Engineer: The binder covers a mostly helical surface of a putative prophage protein from Nostocales, where tyrosines and hydrophobic side chains lie among a few charged ones.

The target sequence is: MIDCLTVARYFIIKAYQDGIEAEMTNMKVQKLLYYAQSLYLAMYDQQLFPEEIQAWRYGPVCPPAYRFYSEFEAKQLPIPSQESLSEISEDYKQLLEEVWEYFGGYHAYRLSDKLLCS

The starting design, a 92-residue minibinder, is: MKKKGREEYLNALLAALIEAEETLGDKAVEFILKLIDKLRKFRRIIAKIIDDEEERIKLMNIALEELKKNPDIDDEELAELVFKLYEKKKRQ

This is the structural model for those sequences.
């Protein structure tokens, strides 16, 4: 189990690496955390991170992560330290890479491009 | 081989979520939460019955495919249908 801020930092770093950091706001991070947690729950019936997802008016939110990034309001988030990524085990990394691949750019067709047919 | 079944399930989940985002807009979150809840409930049912993780993943893949066809299916009805299909596939 890893904490929600470690997962958030992973996604923010990915956005900078992919040149789309301008789209990484607190609310986009919340959506990505929601997908990552939901997928892990669907895969293993276990939490990816221990922090709670709550249903807020504008969608699902992880309150500790939301509060941590709240000072940036709706603006682009700053790049975090990349050292936090070294603590993510390879098993978690695989899930997070797939979440980013599918939802970082919001491309369903990119799913086709990434499919390795059996 | 075991990685292939799990990878198939993850990819199918991702495809379902992105399709929901593209087609349902603001309602996608509600749909996704419902889908995940049904999959979790089903996984808890099969965890009591099936010890082999590889077989549990096969059941989860079937459950996801049936939920894509009928997202509002009752949880017990889903379980009955999925086990029926699972047993049919095991007849070799």

Analyst: The structures and outcomes are all computed, so any change in binding is a prediction, with no measurement behind it. Each design is compared with its parent, the best design up to that point.

Engineer: Binder Arg44, in helix 2, lies against target Asp45 and forms a salt bridge with it. What does R44I do?

Analyst: Predicted affinity falls. Ile44 finds no lasting contact, and binder Arg43 shifts its packing from target Tyr44 to Asp45. Losing the charge pair is the likely cost, and the starting design remains the parent.

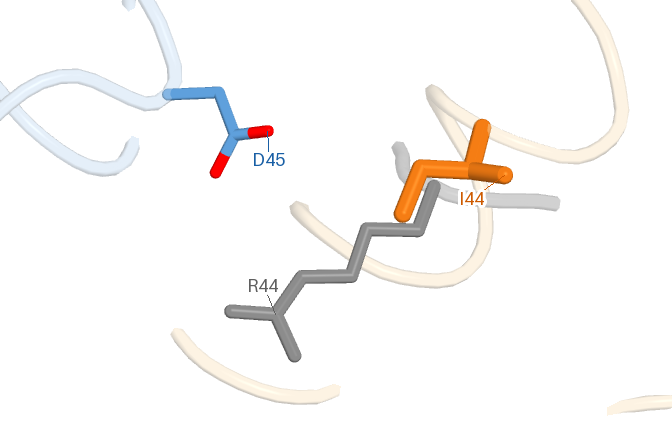
R44I beside target Asp45, with the old side chain gray, the new one orange and the target's residues blue. Only one of the repeated predictions is pictured each time, with dashes for its possible hydrogen bonds; the text follows the consensus of the predictions, so the two can differ.

Engineer: What about R43E with M60L? Binder Arg43 hydrogen-bonds to the backbone of target Met43 and rests on Tyr44, while binder Met60, in helix 3, only grazes target Ala42.

Analyst: That design is predicted to bind far worse, and the model cannot place it reliably. A glutamate near target Asp45 might be repelled, but the effects of the two substitutions cannot be separated.

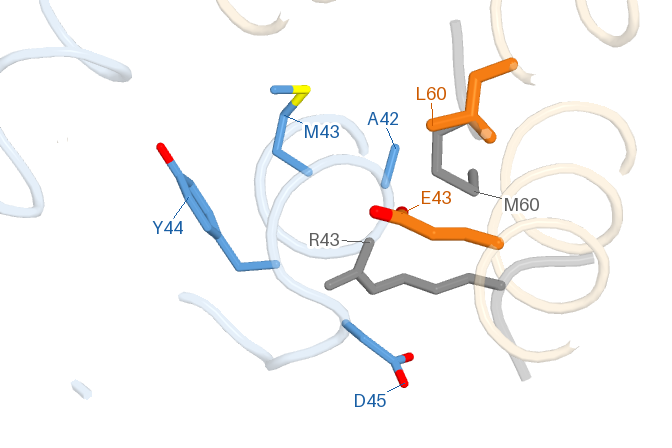
R43E and M60L with target Ala42, Met43, Tyr44 and Asp45.

Engineer: Binder Leu14, in helix 1, sits against target Leu39 and Tyr102. Binder Arg40, in helix 2, touches target Leu41 and pairs with Asp45. How do L14Q and R40E fare?

Analyst: They come out behind in the prediction. The binder sits differently, with Gln14 just brushing target Tyr34 and Glu40 just brushing target Ala42. Either the lost hydrophobic packing or the reversed charge could be responsible.

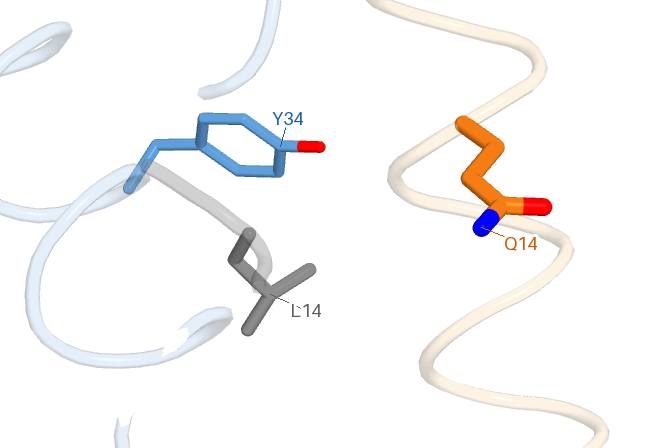
L14Q near target Tyr34, with the old binder laid onto the new pose.

Engineer: In helix 1, binder Leu10 contacts target Met43 and Glu98, and binder Leu17 contacts target Leu39. What happens with L10M and L17F?

Analyst: Predicted affinity rises sharply, and this becomes the parent. Met10 keeps the old contacts and adds target Leu39 and Leu95, while Phe17 covers target Ser38 as well as Leu39. Binder Leu14 also reaches target Val99, and binder Glu7 hydrogen-bonds to target Gln94. A flexible methionine and a broad ring probably fill this surface more completely, though neither can be credited alone.

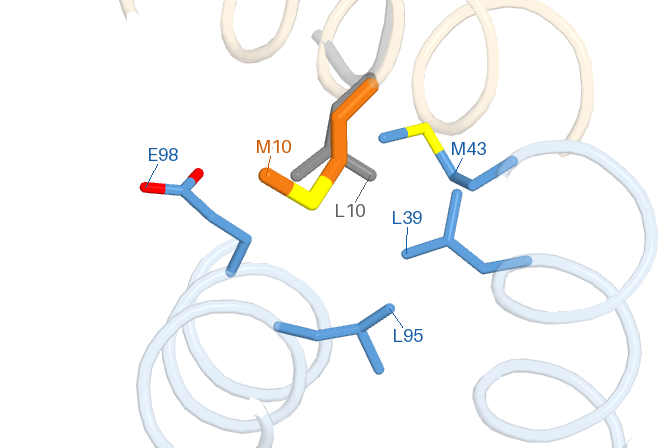
L10M among target Leu39, Met43, Leu95 and Glu98.

Engineer: And L14F, A15V and F17L together? Binder Leu14 now touches target Leu39, Glu98, Val99, Tyr102 and Phe103. Binder Ala15 skims target Tyr102, and Phe17 lies on target Ser38 and Leu39.

Analyst: This design scores far below the parent. Phe14 reaches the same residues as the leucine, Val15 grazes target Leu115, and Leu17 meets target Tyr35, Leu39 and Phe103. Binder Met10 loses target Leu39. Moving bulk from position 17 to 14 may disturb how the helix sits.

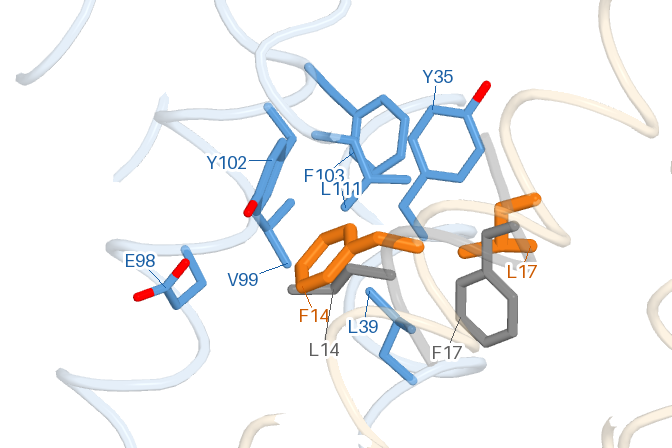
L14F and F17L with target residues including Tyr35, Leu39, Tyr102 and Phe103.

Engineer: Further along helix 1, Ile18 touches target Tyr102, Phe103 and Leu111. What does I18L give?

Analyst: It is predicted to bind better and is carried forward. Of those partners, Leu18 keeps only Phe103, and binder Glu7 loses its bond to target Gln94, so the contacts do not explain the gain. Leucine's greater preference for helices may contribute.

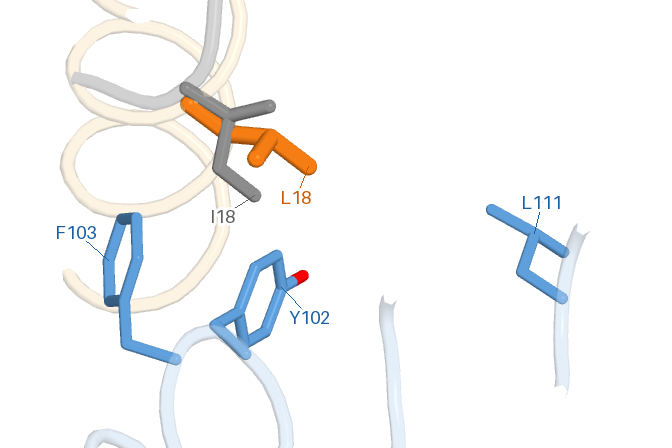
I18L beside target Tyr102, Phe103 and Leu111.

Engineer: Binder Lys2, in a loop, and Ile57, in helix 3, have no steady target contact, and Leu33 in helix 2 hardly reaches target Tyr34. What about K2M, L33D and I57F?

Analyst: The design comes out ahead in the prediction and takes over as parent. Met2 stays free, Asp33 hydrogen-bonds to target Tyr34, and Phe57 settles against target Met43 and Tyr44. Binder Glu21 also regains a salt bridge to target Lys31. The gain plausibly comes from giving the tyrosine hydroxyl a partner, from extending helix 3's reach, or from both.

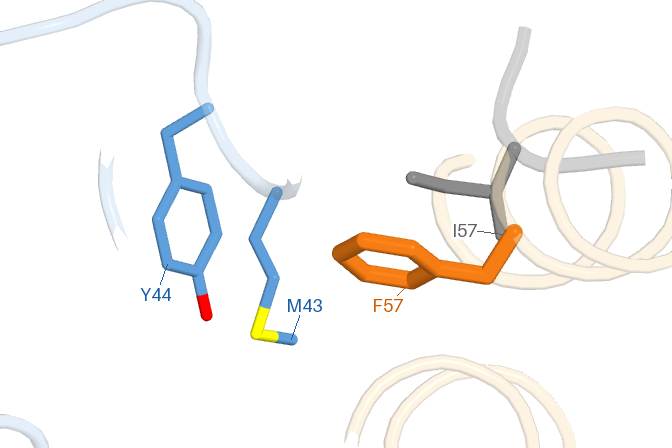
I57F beside target Met43 and Tyr44.

Engineer: Binder Ile36, in helix 2, rests on target Ser38, Leu41 and Ala42. How does I36N compare?

Analyst: Predicted affinity is about the same, so the parent stays. Asn36 hydrogen-bonds to the backbone of target Ser38, which may make up for the lost packing.

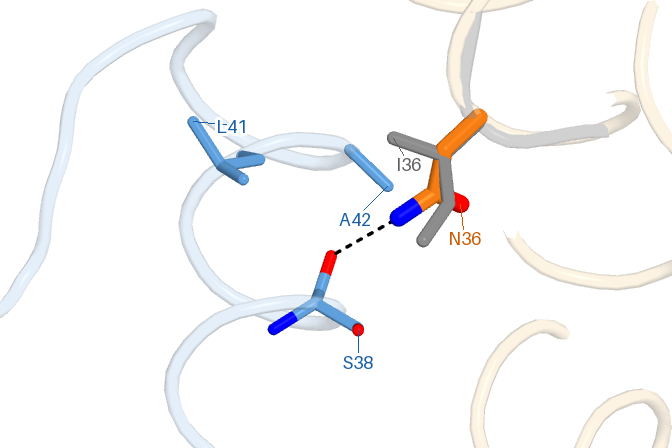
I36N with target Ser38, Leu41 and Ala42.

Engineer: Suppose that same isoleucine changes through I36K, along with L13W in helix 1, where Leu13 touches target Leu39 and Ala42?

Analyst: The pair is predicted to bind worse. Trp13 keeps the leucine's partners, and Lys36 bonds to target Ser38 and touches Ala42. Elsewhere, binder Tyr9 loses its packing on target Ala42, Asn11 its bond to target Tyr102, and Ile32 its contact with target Tyr34. The larger side chains may be nudging their neighbours away.

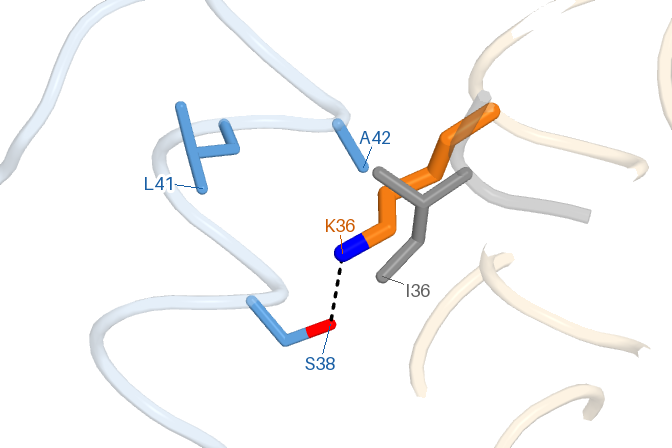
I36K with target Ser38, Leu41 and Ala42.

Engineer: What of R6Y, L13I and R40Y? In helix 1, Arg6 hydrogen-bonds to target Tyr44 and Leu13 meets target Leu39 and Ala42. Binder Arg40 lies along target Leu41 and pairs with Asp45.

Analyst: The design scores below the parent. Tyr6 keeps the bond and adds packing on target Met43 and Tyr44, and Ile13 retains both partners. Tyr40 touches target Asp45, but the salt bridge passes to binder Arg43. Lost packing elsewhere, including binder Leu14 on target Phe103, may outweigh the additions.

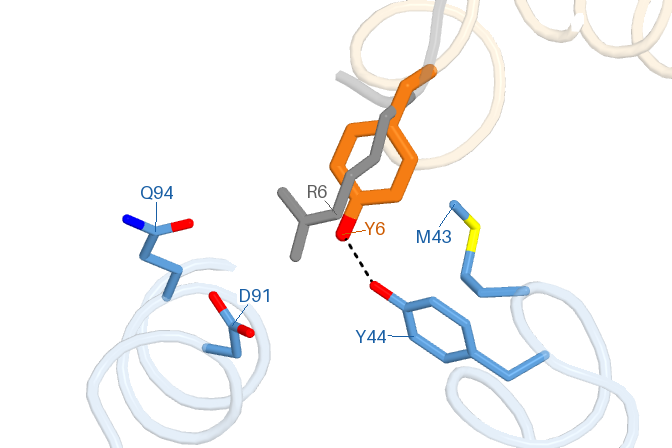
R6Y with target Met43, Tyr44, Asp91 and Gln94.

Engineer: R6T, A15S and E22D are all in helix 1. Arg6 has that bond to target Tyr44, while Ala15 and Glu22 only brush target Tyr102 and His107, respectively. What follows?

Analyst: The prediction is essentially level, and the parent is kept. Thr6 skims target Met43 and Tyr44, Ser15 still skims target Tyr102, and Asp22 has no lasting contact. These positions appear peripheral.

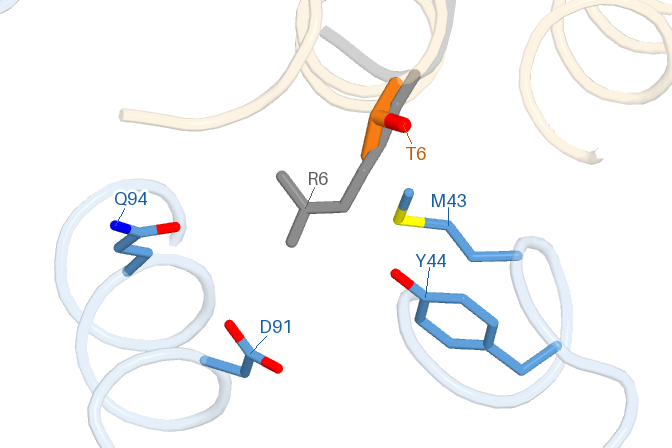
R6T with target Met43, Tyr44, Asp91 and Gln94.

Engineer: The binder's own Leu39, in helix 2, grazes target Ala42, next to Arg40 with its salt bridge to target Asp45. How about L39V and R40L?

Analyst: The design scores about even with the parent and is not carried forward. Val39 remains marginal, and Leu40 lies against target Leu41, Ala42 and Asp45. Packing seems able to stand in for the charge pair here.

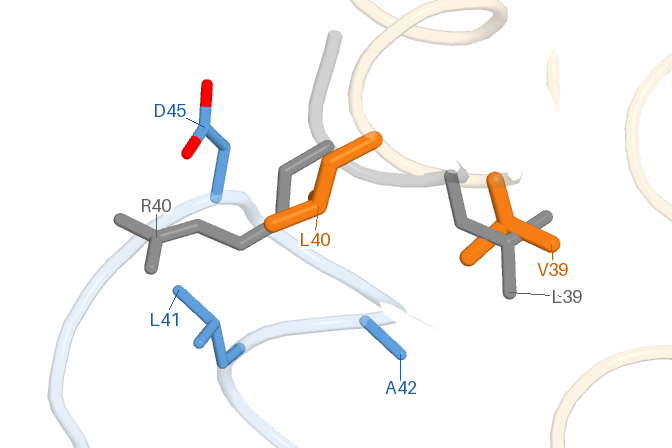
R40L and L39V near target Leu41, Ala42 and Asp45.

Engineer: And R40Q alone, replacing the arginine that contacts target Leu41 and Asp45?

Analyst: Predicted binding hardly moves, so arginine stays. Gln40 touches both residues and hydrogen-bonds to Asp45, suggesting that position 40 does not need a positive charge.

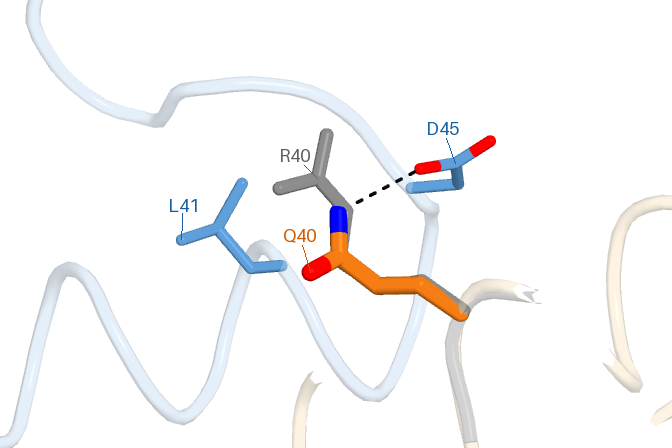
R40Q beside target Leu41 and Asp45.

Engineer: Binder Phe17 now spans target Tyr35, Ser38, Leu39 and Phe103, and binder Asp33 bonds to target Tyr34. What do F17V and D33S do?

Analyst: Predicted affinity falls. Ser33 preserves the hydrogen bond, but Val17 reaches only target Tyr35 and Phe103. That makes the smaller side chain at 17 the likelier cause, although no design isolates it.

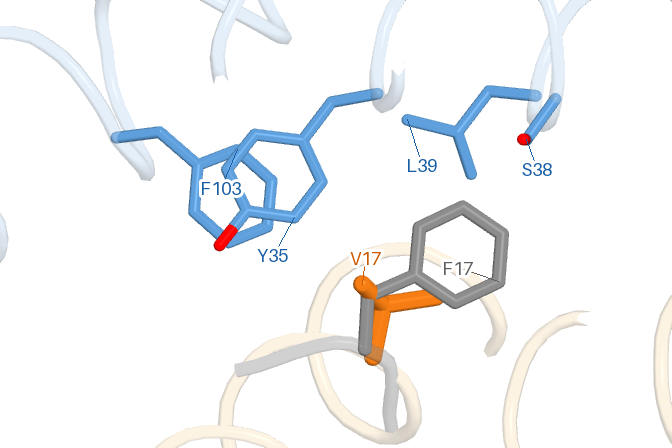
F17V among target Tyr35, Ser38, Leu39 and Phe103.

Engineer: What if F17H replaces the ring on that same patch, together with E53L in helix 3, where Glu53 scarcely reaches target Tyr44?

Analyst: The design comes out far behind in the prediction, with no dependable placement from which to read contacts. Histidine is aromatic but more polar, and may suit this largely hydrophobic patch poorly. E53L could also contribute.

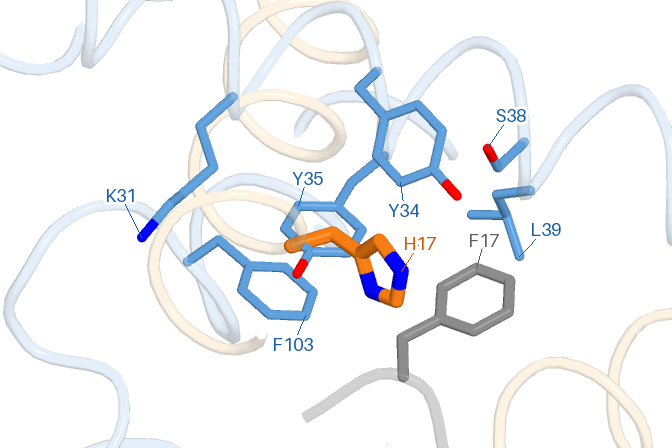
F17H laid onto the earlier design's pose, with target Lys31, Tyr34, Tyr35, Ser38, Leu39 and Phe103.

Engineer: Binder Thr23, in helix 1, makes no steady contact with the target. What does T23K change?

Analyst: Predicted affinity holds about steady, and the parent stands. Lys23 finds no partner either, as expected for a position outside the interface.

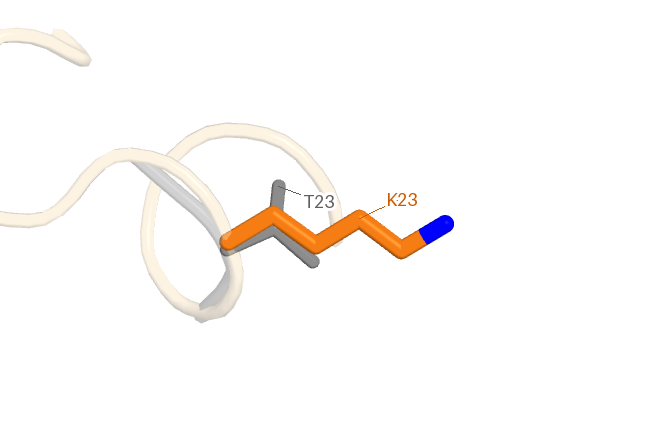
T23K, with the old binder laid onto the new pose and no target residue close enough to draw.

Engineer: How do L13M, F17W and F57W fare? Binder Leu13 touches target Leu39 and Ala42, Phe17 covers target Tyr35, Ser38, Leu39 and Phe103, and Phe57 meets target Met43 and Tyr44.

Analyst: Together they are predicted to bind worse. All three positions keep their partners, and Trp17 adds target Tyr34, while binder Arg43 loses a bond to the backbone of target Tyr44. The contacts explain little, though the tryptophans may be too bulky to sit comfortably.

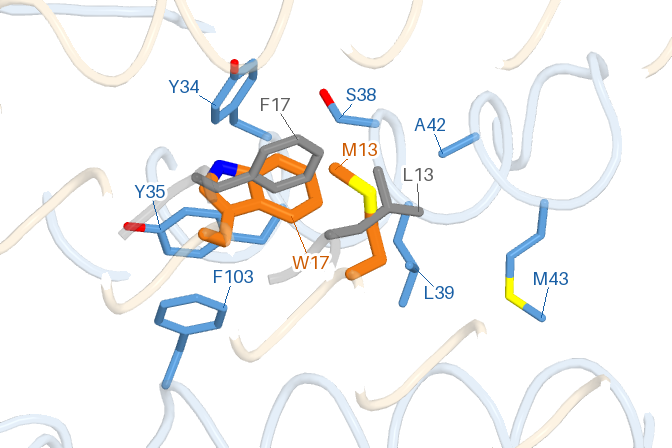
F17W and L13M with target residues including Tyr34, Tyr35, Leu39, Ala42 and Phe103.

Engineer: Binder Arg6 and Asn11 hydrogen-bond to target Tyr44 and Tyr102, respectively, and binder Ile36 rests on target Ser38, Leu41 and Ala42. What about R6A, N11K and I36V?

Analyst: The design scores roughly level with the parent, which is retained. Ala6 brushes target Met43, Lys11 lies against target Glu98, and Val36 keeps the isoleucine's partners. The binder's first two residues also gain backbone hydrogen bonds with target Asp91 and Gln94. The lost bonds seem either minor or compensated.

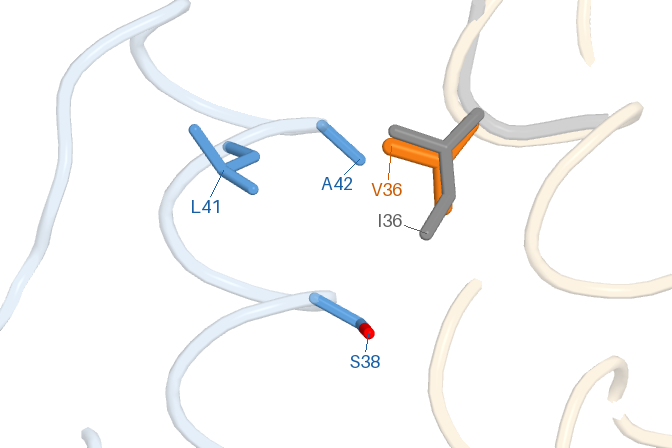
I36V with target Ser38, Leu41 and Ala42.

Engineer: Which design is best overall?

Analyst: The one carrying K2M, L10M, L17F, I18L, L33D and I57F. It is predicted to bind far better than the start, and its interface is modelled with confidence.

Its sequence is: MMKKGREEYMNALLAAFLEAEETLGDKAVEFIDKLIDKLRKFRRIIAKIIDDEEERFKLMNIALEELKKNPDIDDEELAELVFKLYEKKKRQ

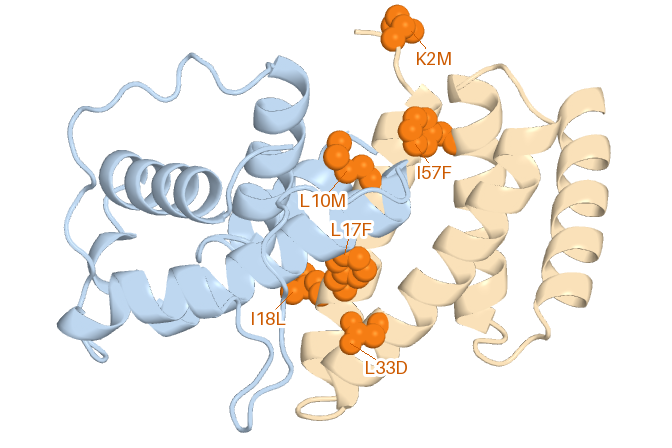
The whole final complex, with the target pale blue, the binder pale orange and side chains that differ from the start as orange spheres.

Engineer: So what does this target want from a binder?

Analyst: The predictions favor a closely fitted hydrophobic face on helix 1. Binder Met10, Leu13, Leu14, Phe17 and Leu18 cover the surface around target Leu39, Met43 and Phe103. Phenylalanine looks best at 17, since every design replacing it scores lower, though always with other substitutions present. Leucine is favored over isoleucine at 18, and Phe57 extends the packing over target Met43 and Tyr44.

Around that core, the favored design pairs binder Arg44 with target Asp45 and binder Glu21 with target Lys31. It also has Arg43 bonding to the target backbone and, at 33, a hydrogen-bond partner for target Tyr34. Binder positions 6 and 23 appear forgiving, 36 accepts valine or asparagine, and 40 accepts leucine or glutamine.

The predictions argue against trading Arg44 for a hydrophobic residue such as isoleucine. Less certainly, because the substitutions come in groups, they disfavor acidic residues at binder positions 40 and 43, polar ones at 14 and 17, a smaller side chain at 17, and extra bulk at 13, 14 or 17.